Side-chain replacements in a minibinder against an Rsd/AlgQ family anti-sigma factor

The target is a bacterial anti-sigma factor of the Rsd/AlgQ family, with the sequence: MIALAEKRDFTRDQIHKLLNERQEMLVLFCHVAGLDPYQSNDPVDQKIRDFCQKMIDYIATGHFAIYDRLMDGGERRKQVLSIAARVYASIEDTTDIAIAFNDKYDEYDHSLDFTNLQNDLAMLGEAMSNRADYEDQLIDSLLH

The starting minibinder has the sequence: MSEEQRRFARRAETLPSPEVRRRYLDAAEAYLEKLDAEDRGASEEEKWRKLRELVREFADYRRALRQ

Predicted structure:
């Protein structure tokens, strides 16, 4: 399935998958951050852990399916490589923010401490918004 | 070795240490196993286990990379 003989049909399919996963992640982020009427007695810890799993899944998909392909010499278009050189380090910085959030909130060995949750979500939300902007620049160059 | 495994091996050679290279390859394997479970239509339980493994392995790789 992944071994395409030529063209960018594989890349287009992988981009669509990434964008769908990003949207699913962002929906869960909004639920966790309390942008919806969220004051029911739902289990907050499980919702945060579910969000963390979707977030890392989305990040790993981009990493292995798209971004590593740009770094292995398979992409030859100079416009794409120029944009990748500009945004890749910034995408990696947002990955580190996401890993730090996951390390803090998807930990099963400890009771979760929610004291700083809203501040951590605000910082994460900024990082994921910046990441989406960087990704969109790169995706636009891959498709056009 | 499959084409994807060769691609991951080439990418791993660009990483700064044997430890980081090993962690990258473990995370790449977990990614492929998660995709395989999805493609086979595995049970929700198996898909969940593969996702948890990918999350753990990818985080371990990123922590090793940033040391």
């Amino acid at each position: 399935m992944i071994a395409l003989a030529e063209k960018r049909d594989f890349t287009r399919d992988q981009i669509h998958k990434l964008l769908n996963e990003r949207q699913e992640m962002l929906v869960l982020f909004c639920h966790v951050a309390g942008l919806d009427p969220y004051q029911s007695n739902d289990p907050v810890d499980q919702k945060i852990r579910d969000f963390c799993q979707k977030m890392i899944d989305y990040i790993a998909t981009g990493h292995f399916a798209i971004y590593d392909r740009l770094m292995d010499g398979g992409e030859r278009r100079k416009q794409v490589l120029s944009i990748a050189a500009r945004v890749y380090a910034s995408i990696e910085d947002t990955t580190d923010i996401a890993i730090a959030f996951n390390d803090k909130y998807d930990e099963y060995d400890h009771s979760l401490d929610f004291t700083n949750l809203q501040n951590d979500l605000a910082m994460l939300g900024e990082a994921m918004s910046n990441r989406a902007d960087y990704e969109d620049q790169l995706i636009d160059s891959l498709l056009h | 070795m499959s084409e994807e495994q060769r691609r991951f091996a080439r990418r791993a050679e660009t990483l700064p240490s044997p430890e980081v290279r090993r962690r990258y390859l473990d995370a790449a394997e977990a990614y492929l196993e998660k995709l395989d479970a999805e493609d086979r239509g595995a049970s929700e339980e198996e898909k969940w286990r593969k996702l948890r493994e990918l999350v753990r392995e990818f985080a371990d790789y990123r922590r090793a990379l940033r040391q």

All structures and outcomes described here are computed predictions rather than measurements.

Were the starting binder to take on the replacement of tyrosine 24 to lysine, the predicted result would be weaker binding. In this parent, Tyr24 on the second helix lies against target Phe64 and Asp68 and hydrogen bonds to the aspartate. Lysine could in principle pair with that acid, but it holds no steady contact, and the binder sits differently on the target.

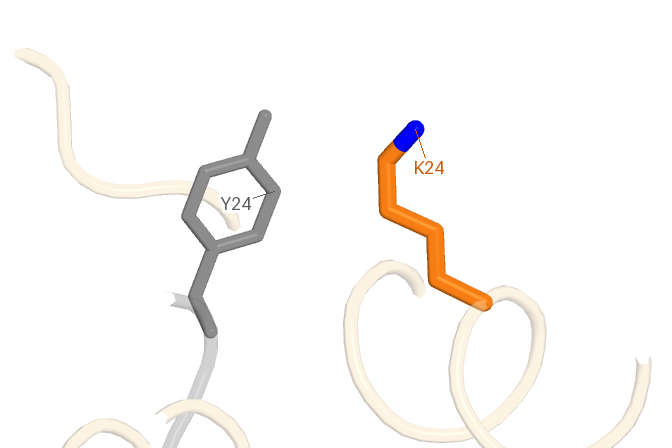
Tyrosine 24 to lysine, with the old binder laid onto the new pose; old side chains are gray, new ones orange and target residues blue, though none is near enough to appear here. Dashes in these pictures mark polar contacts in a single prediction; the text counts only contacts that most of the models share.

Within the binder, changing arginine 7 to histidine and phenylalanine 58 to serine greatly decreases predicted affinity. The parent's Arg7, on the first helix, hydrogen bonds to the backbone of target Phe64. Its Phe58, on the third, rests among target Ile56, Ile59, Ala60, His63, Phe64 and Ile99. The variant cannot be placed reliably. Serine probably leaves this largely nonpolar patch unfilled, though either replacement could be responsible.

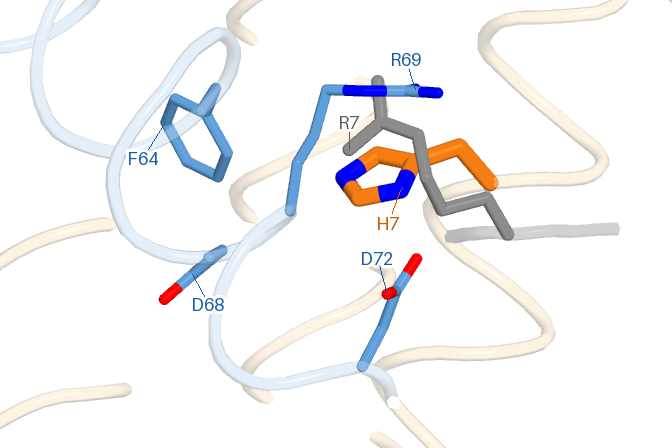
Arginine 7 to histidine, with target Phe64, Asp68, Arg69 and Asp72.

Given tyrosine 31 to methionine, the variant is expected to fall far short of the parent in binding. Tyr31, on the binder's second helix, meets target Phe64, whereas the variant has no dependable binding arrangement. Methionine is hydrophobic but flexible, which suggests that this contact needs a flat, rigid ring.

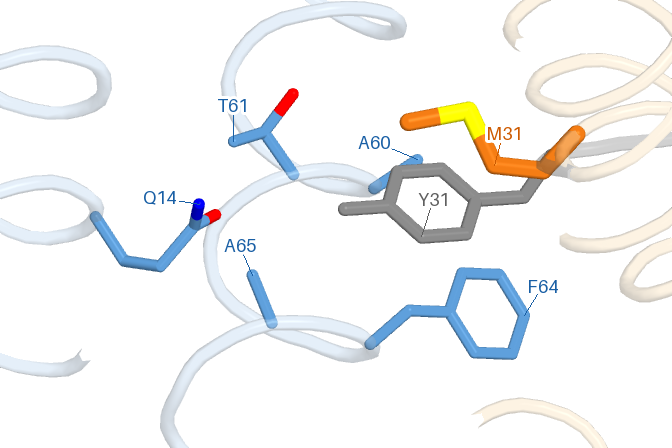
Tyrosine 31 to methionine, laid onto the parent's pose, with target Gln14, Ala60, Thr61, Phe64 and Ala65.

Were arginine 7 changed to tryptophan and phenylalanine 58 to methionine, a large loss of binding would be predicted. The variant's position is too uncertain to assign contacts. Tryptophan lacks the charged tip of binder Arg7, and methionine lacks the ring of binder Phe58, so hydrophobic bulk seems insufficient at one or both sites.

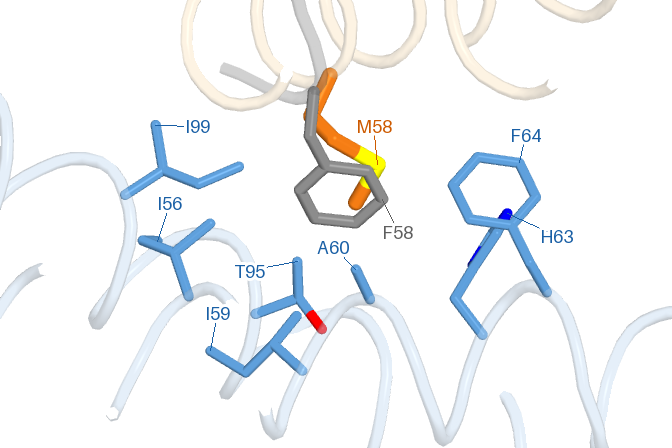
Phenylalanine 58 to methionine, with target Ile56, Ile59, Ala60, His63, Phe64, Thr95 and Ile99.

Changing the binder's tyrosine 24 to asparagine sharply lowers its modelled affinity, and no trustworthy complex emerges. Asparagine can donate a hydrogen bond, but it is probably too short to reach target Asp68 as tyrosine does while also covering target Phe64.

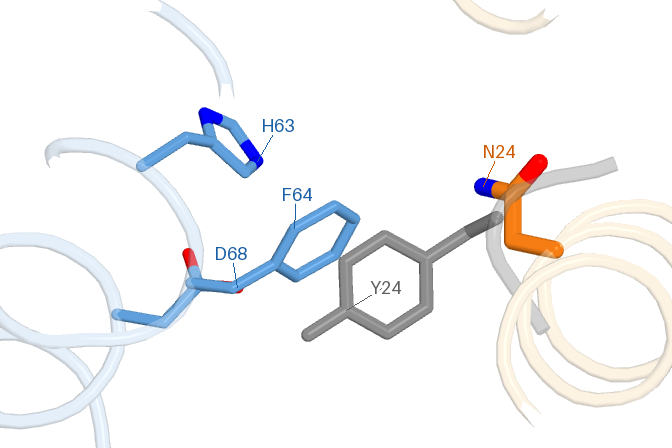
Tyrosine 24 to asparagine, laid onto the parent's pose, with target His63, Phe64 and Asp68.

With tyrosine 24 changed to tryptophan, the variant is expected to bind less well than the parent. The larger ring still touches target Phe64 and Asp68 and reaches His63, but the hydrogen bond to Asp68 is gone. Binder Arg7 and Phe8 gain contact with that aspartate, while binder Tyr61 loses target His63 and binder Glu4 loses its salt bridge to target Arg69. An aromatic ring apparently preserves docking without reproducing the fit of tyrosine.

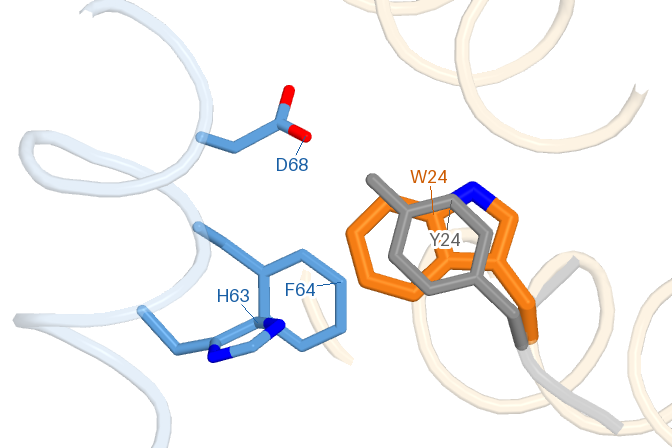
Tyrosine 24 to tryptophan, with target His63, Phe64 and Asp68.

Were the binder to take on alanine 27 to glutamate and tyrosine 61 to methionine, the computed result would be much weaker binding. In the parent, Ala27 on the second helix touches target Phe64, and Tyr61 on the third leans on target His63 and hydrogen bonds to it. The variant finds no reliable placement. A charge beside the target's phenyl ring and the loss of a hydrogen bond are both plausible causes.

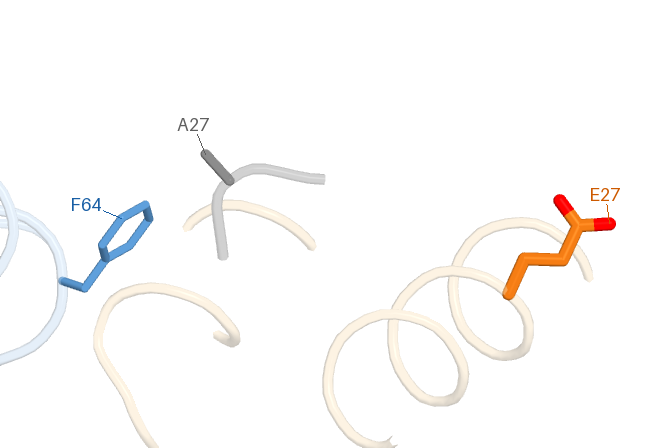
Alanine 27 to glutamate, laid onto the parent's pose, with target Phe64.

Within the binder, the leucine 15 to tyrosine replacement increases predicted affinity. Neither side chain makes steady contact with the target from this loop position, and binder Arg66 loses its salt bridge to target Asp93, so the contacts do not explain the gain. This variant becomes the parent.

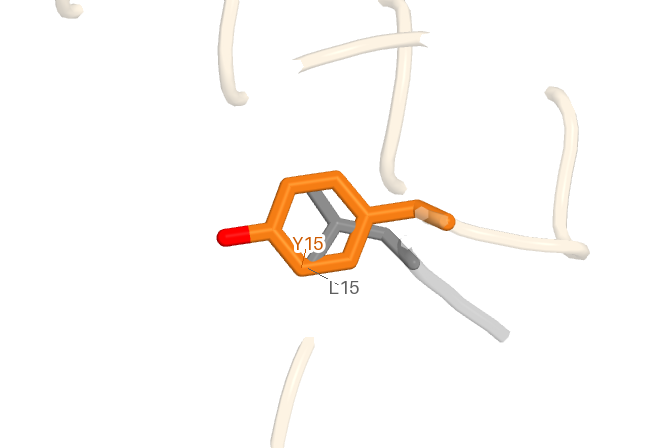
Leucine 15 to tyrosine, with no target residue near enough to be drawn.

Given arginine 52 to asparagine and phenylalanine 58 to threonine, the variant is expected to bind far more weakly than its new parent. On the binder's third helix, Asn52 hydrogen bonds to target Gln53, against which the arginine rests in the parent. Binder Thr58, however, only grazes target Ala60, Phe64 and Ile99. Losing the broad contact of the phenyl ring is the likelier cause, although it is not tested alone.

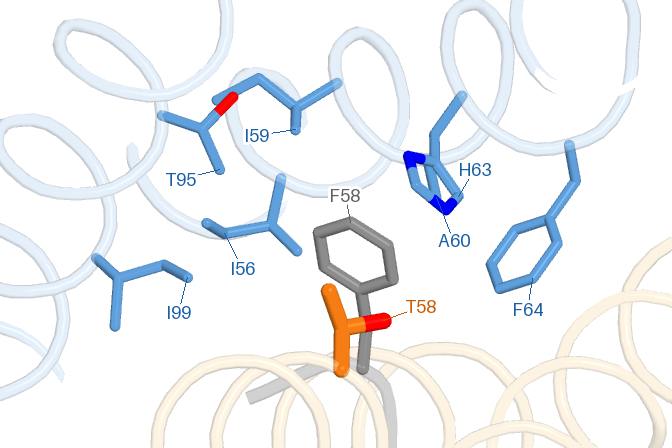
Phenylalanine 58 to threonine, with target Ile56, Ile59, Ala60, His63, Phe64, Thr95 and Ile99.

Were arginine 11 changed to isoleucine and tyrosine 24 to phenylalanine, the predicted loss of binding would be large. On the binder's first helix, Ile11 touches target Asp68 and Asp72 but cannot form the arginine's salt bridge to Asp68. Binder Phe24 stays against target Phe64 but has no hydroxyl to offer Asp68. The binder shifts, and its Arg66 no longer lies against target Asp96. Depriving target Asp68 of both polar partners may account for the loss.

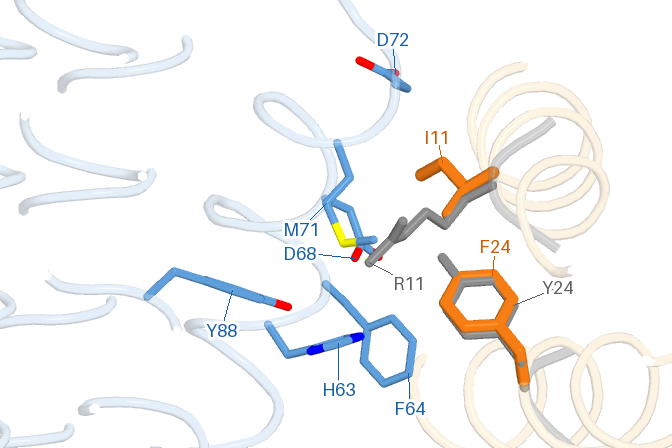
Arginine 11 to isoleucine and tyrosine 24 to phenylalanine, with target His63, Phe64, Asp68, Met71, Asp72 and Tyr88.

Changing arginine 11 to valine and valine 55 to threonine raises the binder's computed affinity. Its Val11 also gives up the salt bridge and touches target Asp68 and Asp72. On its third helix, Thr55 keeps valine's contacts with target Gln53 and Ile56 and adds a hydrogen bond to Gln53, as suits a side chain of similar shape bearing a hydroxyl. The gain comes despite binder Glu38 approaching the like charge of target Glu21, and neither replacement can be credited alone. Since the salt bridge appears dispensable here, the preceding variant may suffer mainly from losing the hydroxyl of binder Tyr24. Both replacements are carried forward.

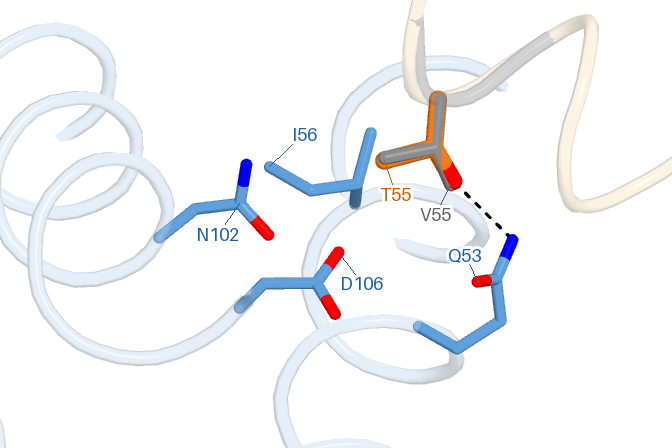
Valine 55 to threonine, with target Gln53, Ile56, Asn102 and Asp106.

With arginine 7 changed to lysine, the variant is expected to fall far below the parent in binding. Binder Arg7 lies along target Arg69 and Asp72 and hydrogen bonds to the backbone of target Phe64, whereas the lysine variant has no well-defined placement. Because the charge is conserved, the reach and hydrogen-bonding geometry of the guanidinium group seem to matter.

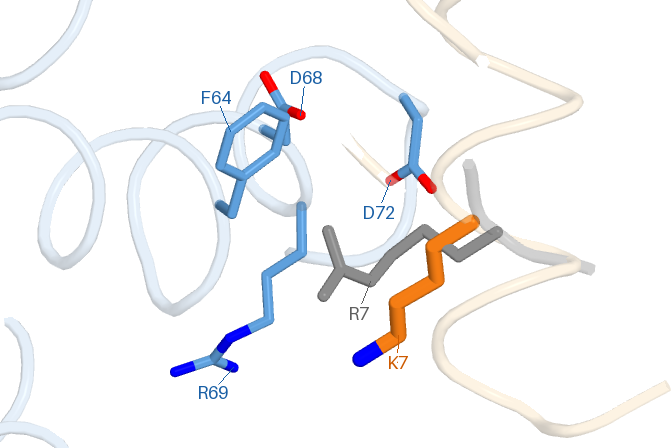
Arginine 7 to lysine, laid onto the parent's pose, with target Phe64, Asp68, Arg69 and Asp72.

Were the binder to take on alanine 27 to serine and tyrosine 31 to serine, modelled binding would drop steeply. Both parent residues touch target Phe64, and the variant yields no credible complex. Small polar side chains would presumably leave that ring poorly covered, though the share of each is unknown.

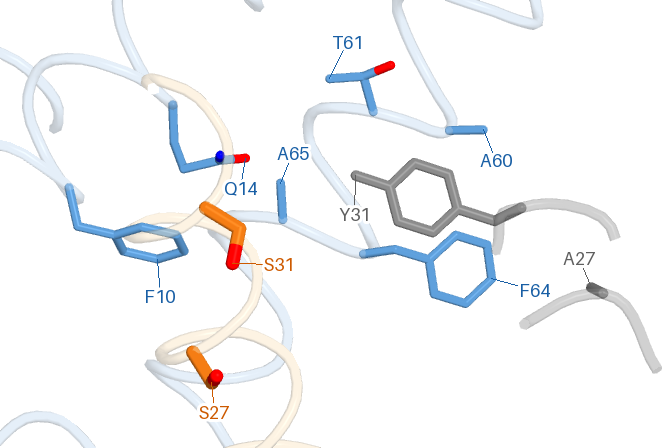
Tyrosine 31 to serine and alanine 27 to serine, laid onto the parent's pose, with target Phe10, Gln14, Ala60, Thr61, Phe64 and Ala65.

Within the binder, the tyrosine 31 to threonine replacement greatly reduces predicted affinity, again leaving the docking uncertain. Threonine has a hydroxyl but is short and branched, and is less suited to a helix. Taken with methionine and serine, it points to a need for the aromatic ring against target Phe64.

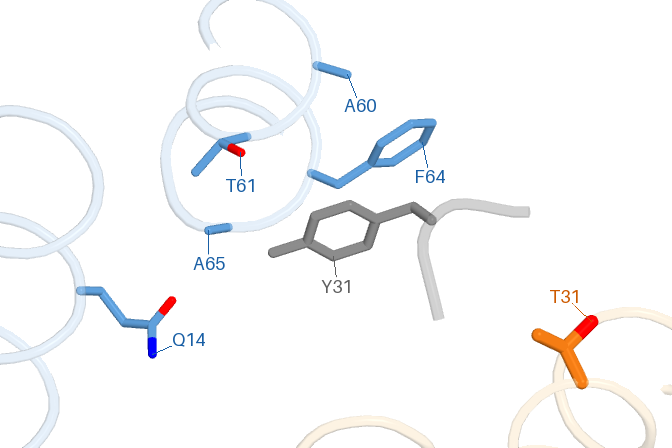
Tyrosine 31 to threonine, laid onto the parent's pose, with target Gln14, Ala60, Thr61, Phe64 and Ala65.

Given leucine 51 to tryptophan, the variant is expected to surpass the parent in binding. Leu51, on the binder's third helix, touches target Gln53 and Asp57. Tryptophan lies against target Gln53 and Ile56, with hydrogen bonding to the Gln53 backbone and to Asp57. Its broad ring and NH donor probably suit this partly polar surface. Elsewhere, binder Tyr31 reaches target Ala60, and binder Glu4 and Arg66 regain salt bridges to target Arg69 and Asp93, while binder Lys34 and Glu38 lose theirs to target Glu21 and Lys17. This variant becomes the parent.

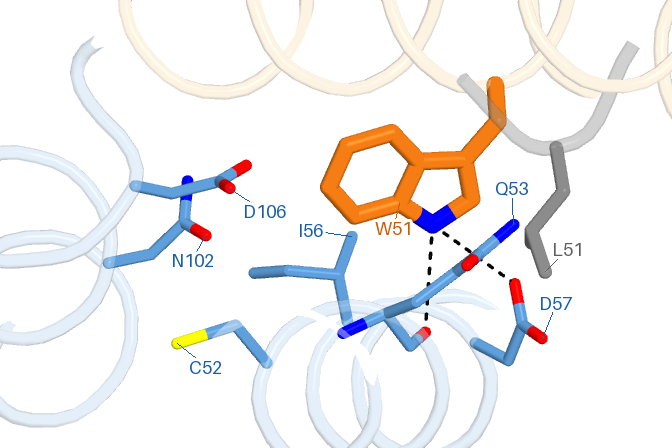
Leucine 51 to tryptophan, with target Cys52, Gln53, Ile56, Asp57, Asn102 and Asp106.

Were valine 11 changed to tryptophan and alanine 28 to isoleucine, the predicted result would be far poorer binding. The parent's Val11 sits against target Asp68 and Asp72, and its Ala28, on the second helix, against target Phe64. The variant cannot be docked with any certainty. Both replacements add bulk, so crowding at either site is a reasonable inference.

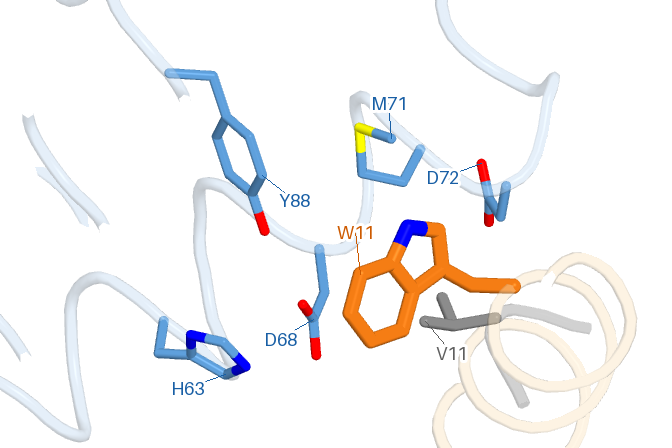
Valine 11 to tryptophan, laid onto the parent's pose, with target His63, Asp68, Met71, Asp72 and Tyr88.

Changing threonine 55 to valine and phenylalanine 58 to leucine decreases the binder's modelled affinity. In this parent, Thr55 only brushes target Ile56 and Asn102, and valine settles against Ile56. Binder Leu58 retains target Phe64 and Ile99 but loses Ile59, Ala60, His63 and Thr95. Binder Arg62 gains a hydrogen bond to the backbone of target Glu92, while binder Arg66 loses its bridge to target Asp93. Leucine seems to fill the nonpolar patch only partly, though the valine may also contribute to the decline.

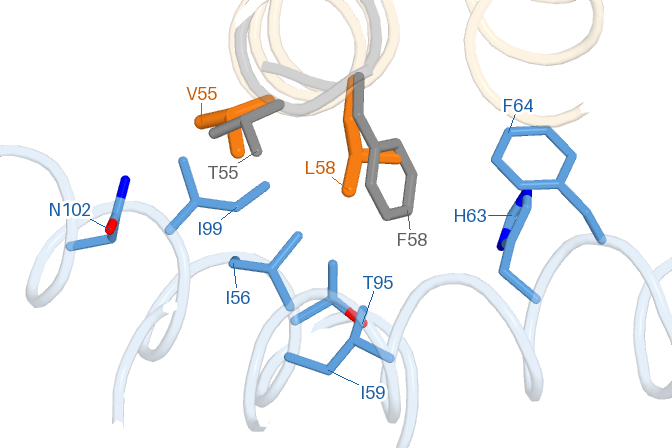
Phenylalanine 58 to leucine and threonine 55 to valine, with target Ile56, Ile59, His63, Phe64, Thr95, Ile99 and Asn102.

Given arginine 66 to histidine, the variant is expected to roughly equal the parent in binding. Near the end of the binder's third helix, salt bridges to target Asp93 and Asp96 give way to a hydrogen bond and close contact with Asp96, and binder Thr14 comes to touch target Met71. Either the bridges contribute little or the new contacts offset them. The parent is retained.

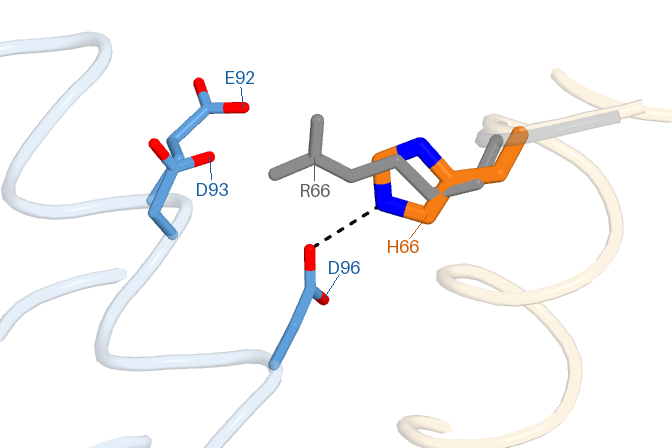
Arginine 66 to histidine, with target Glu92, Asp93 and Asp96.

The best design overall combines arginine 11 to valine, leucine 15 to tyrosine, leucine 51 to tryptophan and valine 55 to threonine. Its interface is modelled with confidence, and it is predicted to bind far better than the starting design.

Its sequence is: MSEEQRRFARVAETYPSPEVRRRYLDAAEAYLEKLDAEDRGASEEEKWRKWRELTREFADYRRALRQ

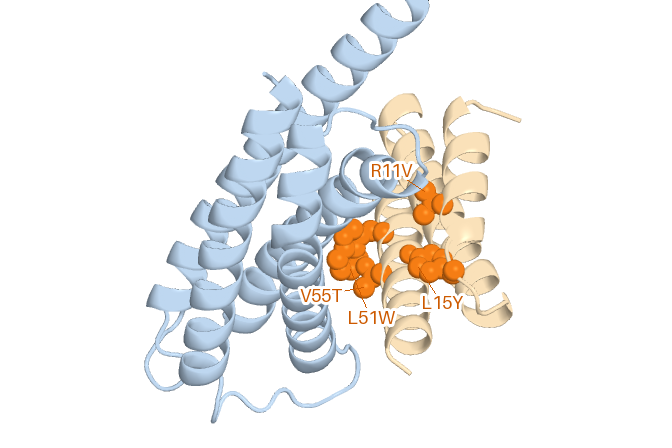
The whole final complex, with the target pale blue, the binder pale orange and side chains that differ from the start as orange spheres.

The predictions favor a binder that surrounds target Phe64 and covers the neighboring nonpolar patch with aromatic rings. Binder Tyr24, Tyr31 and Phe58 do this, with Tyr24 also hydrogen bonding to target Asp68, although the evidence for Phe58 comes only from paired replacements. They also favor arginine at binder position 7, reaching the target backbone, and tryptophan at 51, combining packing and hydrogen bonding around target Gln53, Ile56 and Asp57. Binder Val11 and Thr55 are favored as a pair, and Tyr15 for reasons the contacts do not reveal. Binder Arg62 and Arg66 complement target Glu92, Asp93 and Asp96, though histidine serves about equally at 66.

The predictions disfavor smaller or nonaromatic side chains at binder positions 24, 31 and 58, and even the close substitutes lysine at 7 and tryptophan at 24. Less certainly, since these replacements come only in pairs, they argue against polar residues at 27, added bulk at 11 and 28, and giving up the tyrosine at 61 that hydrogen bonds to target His63.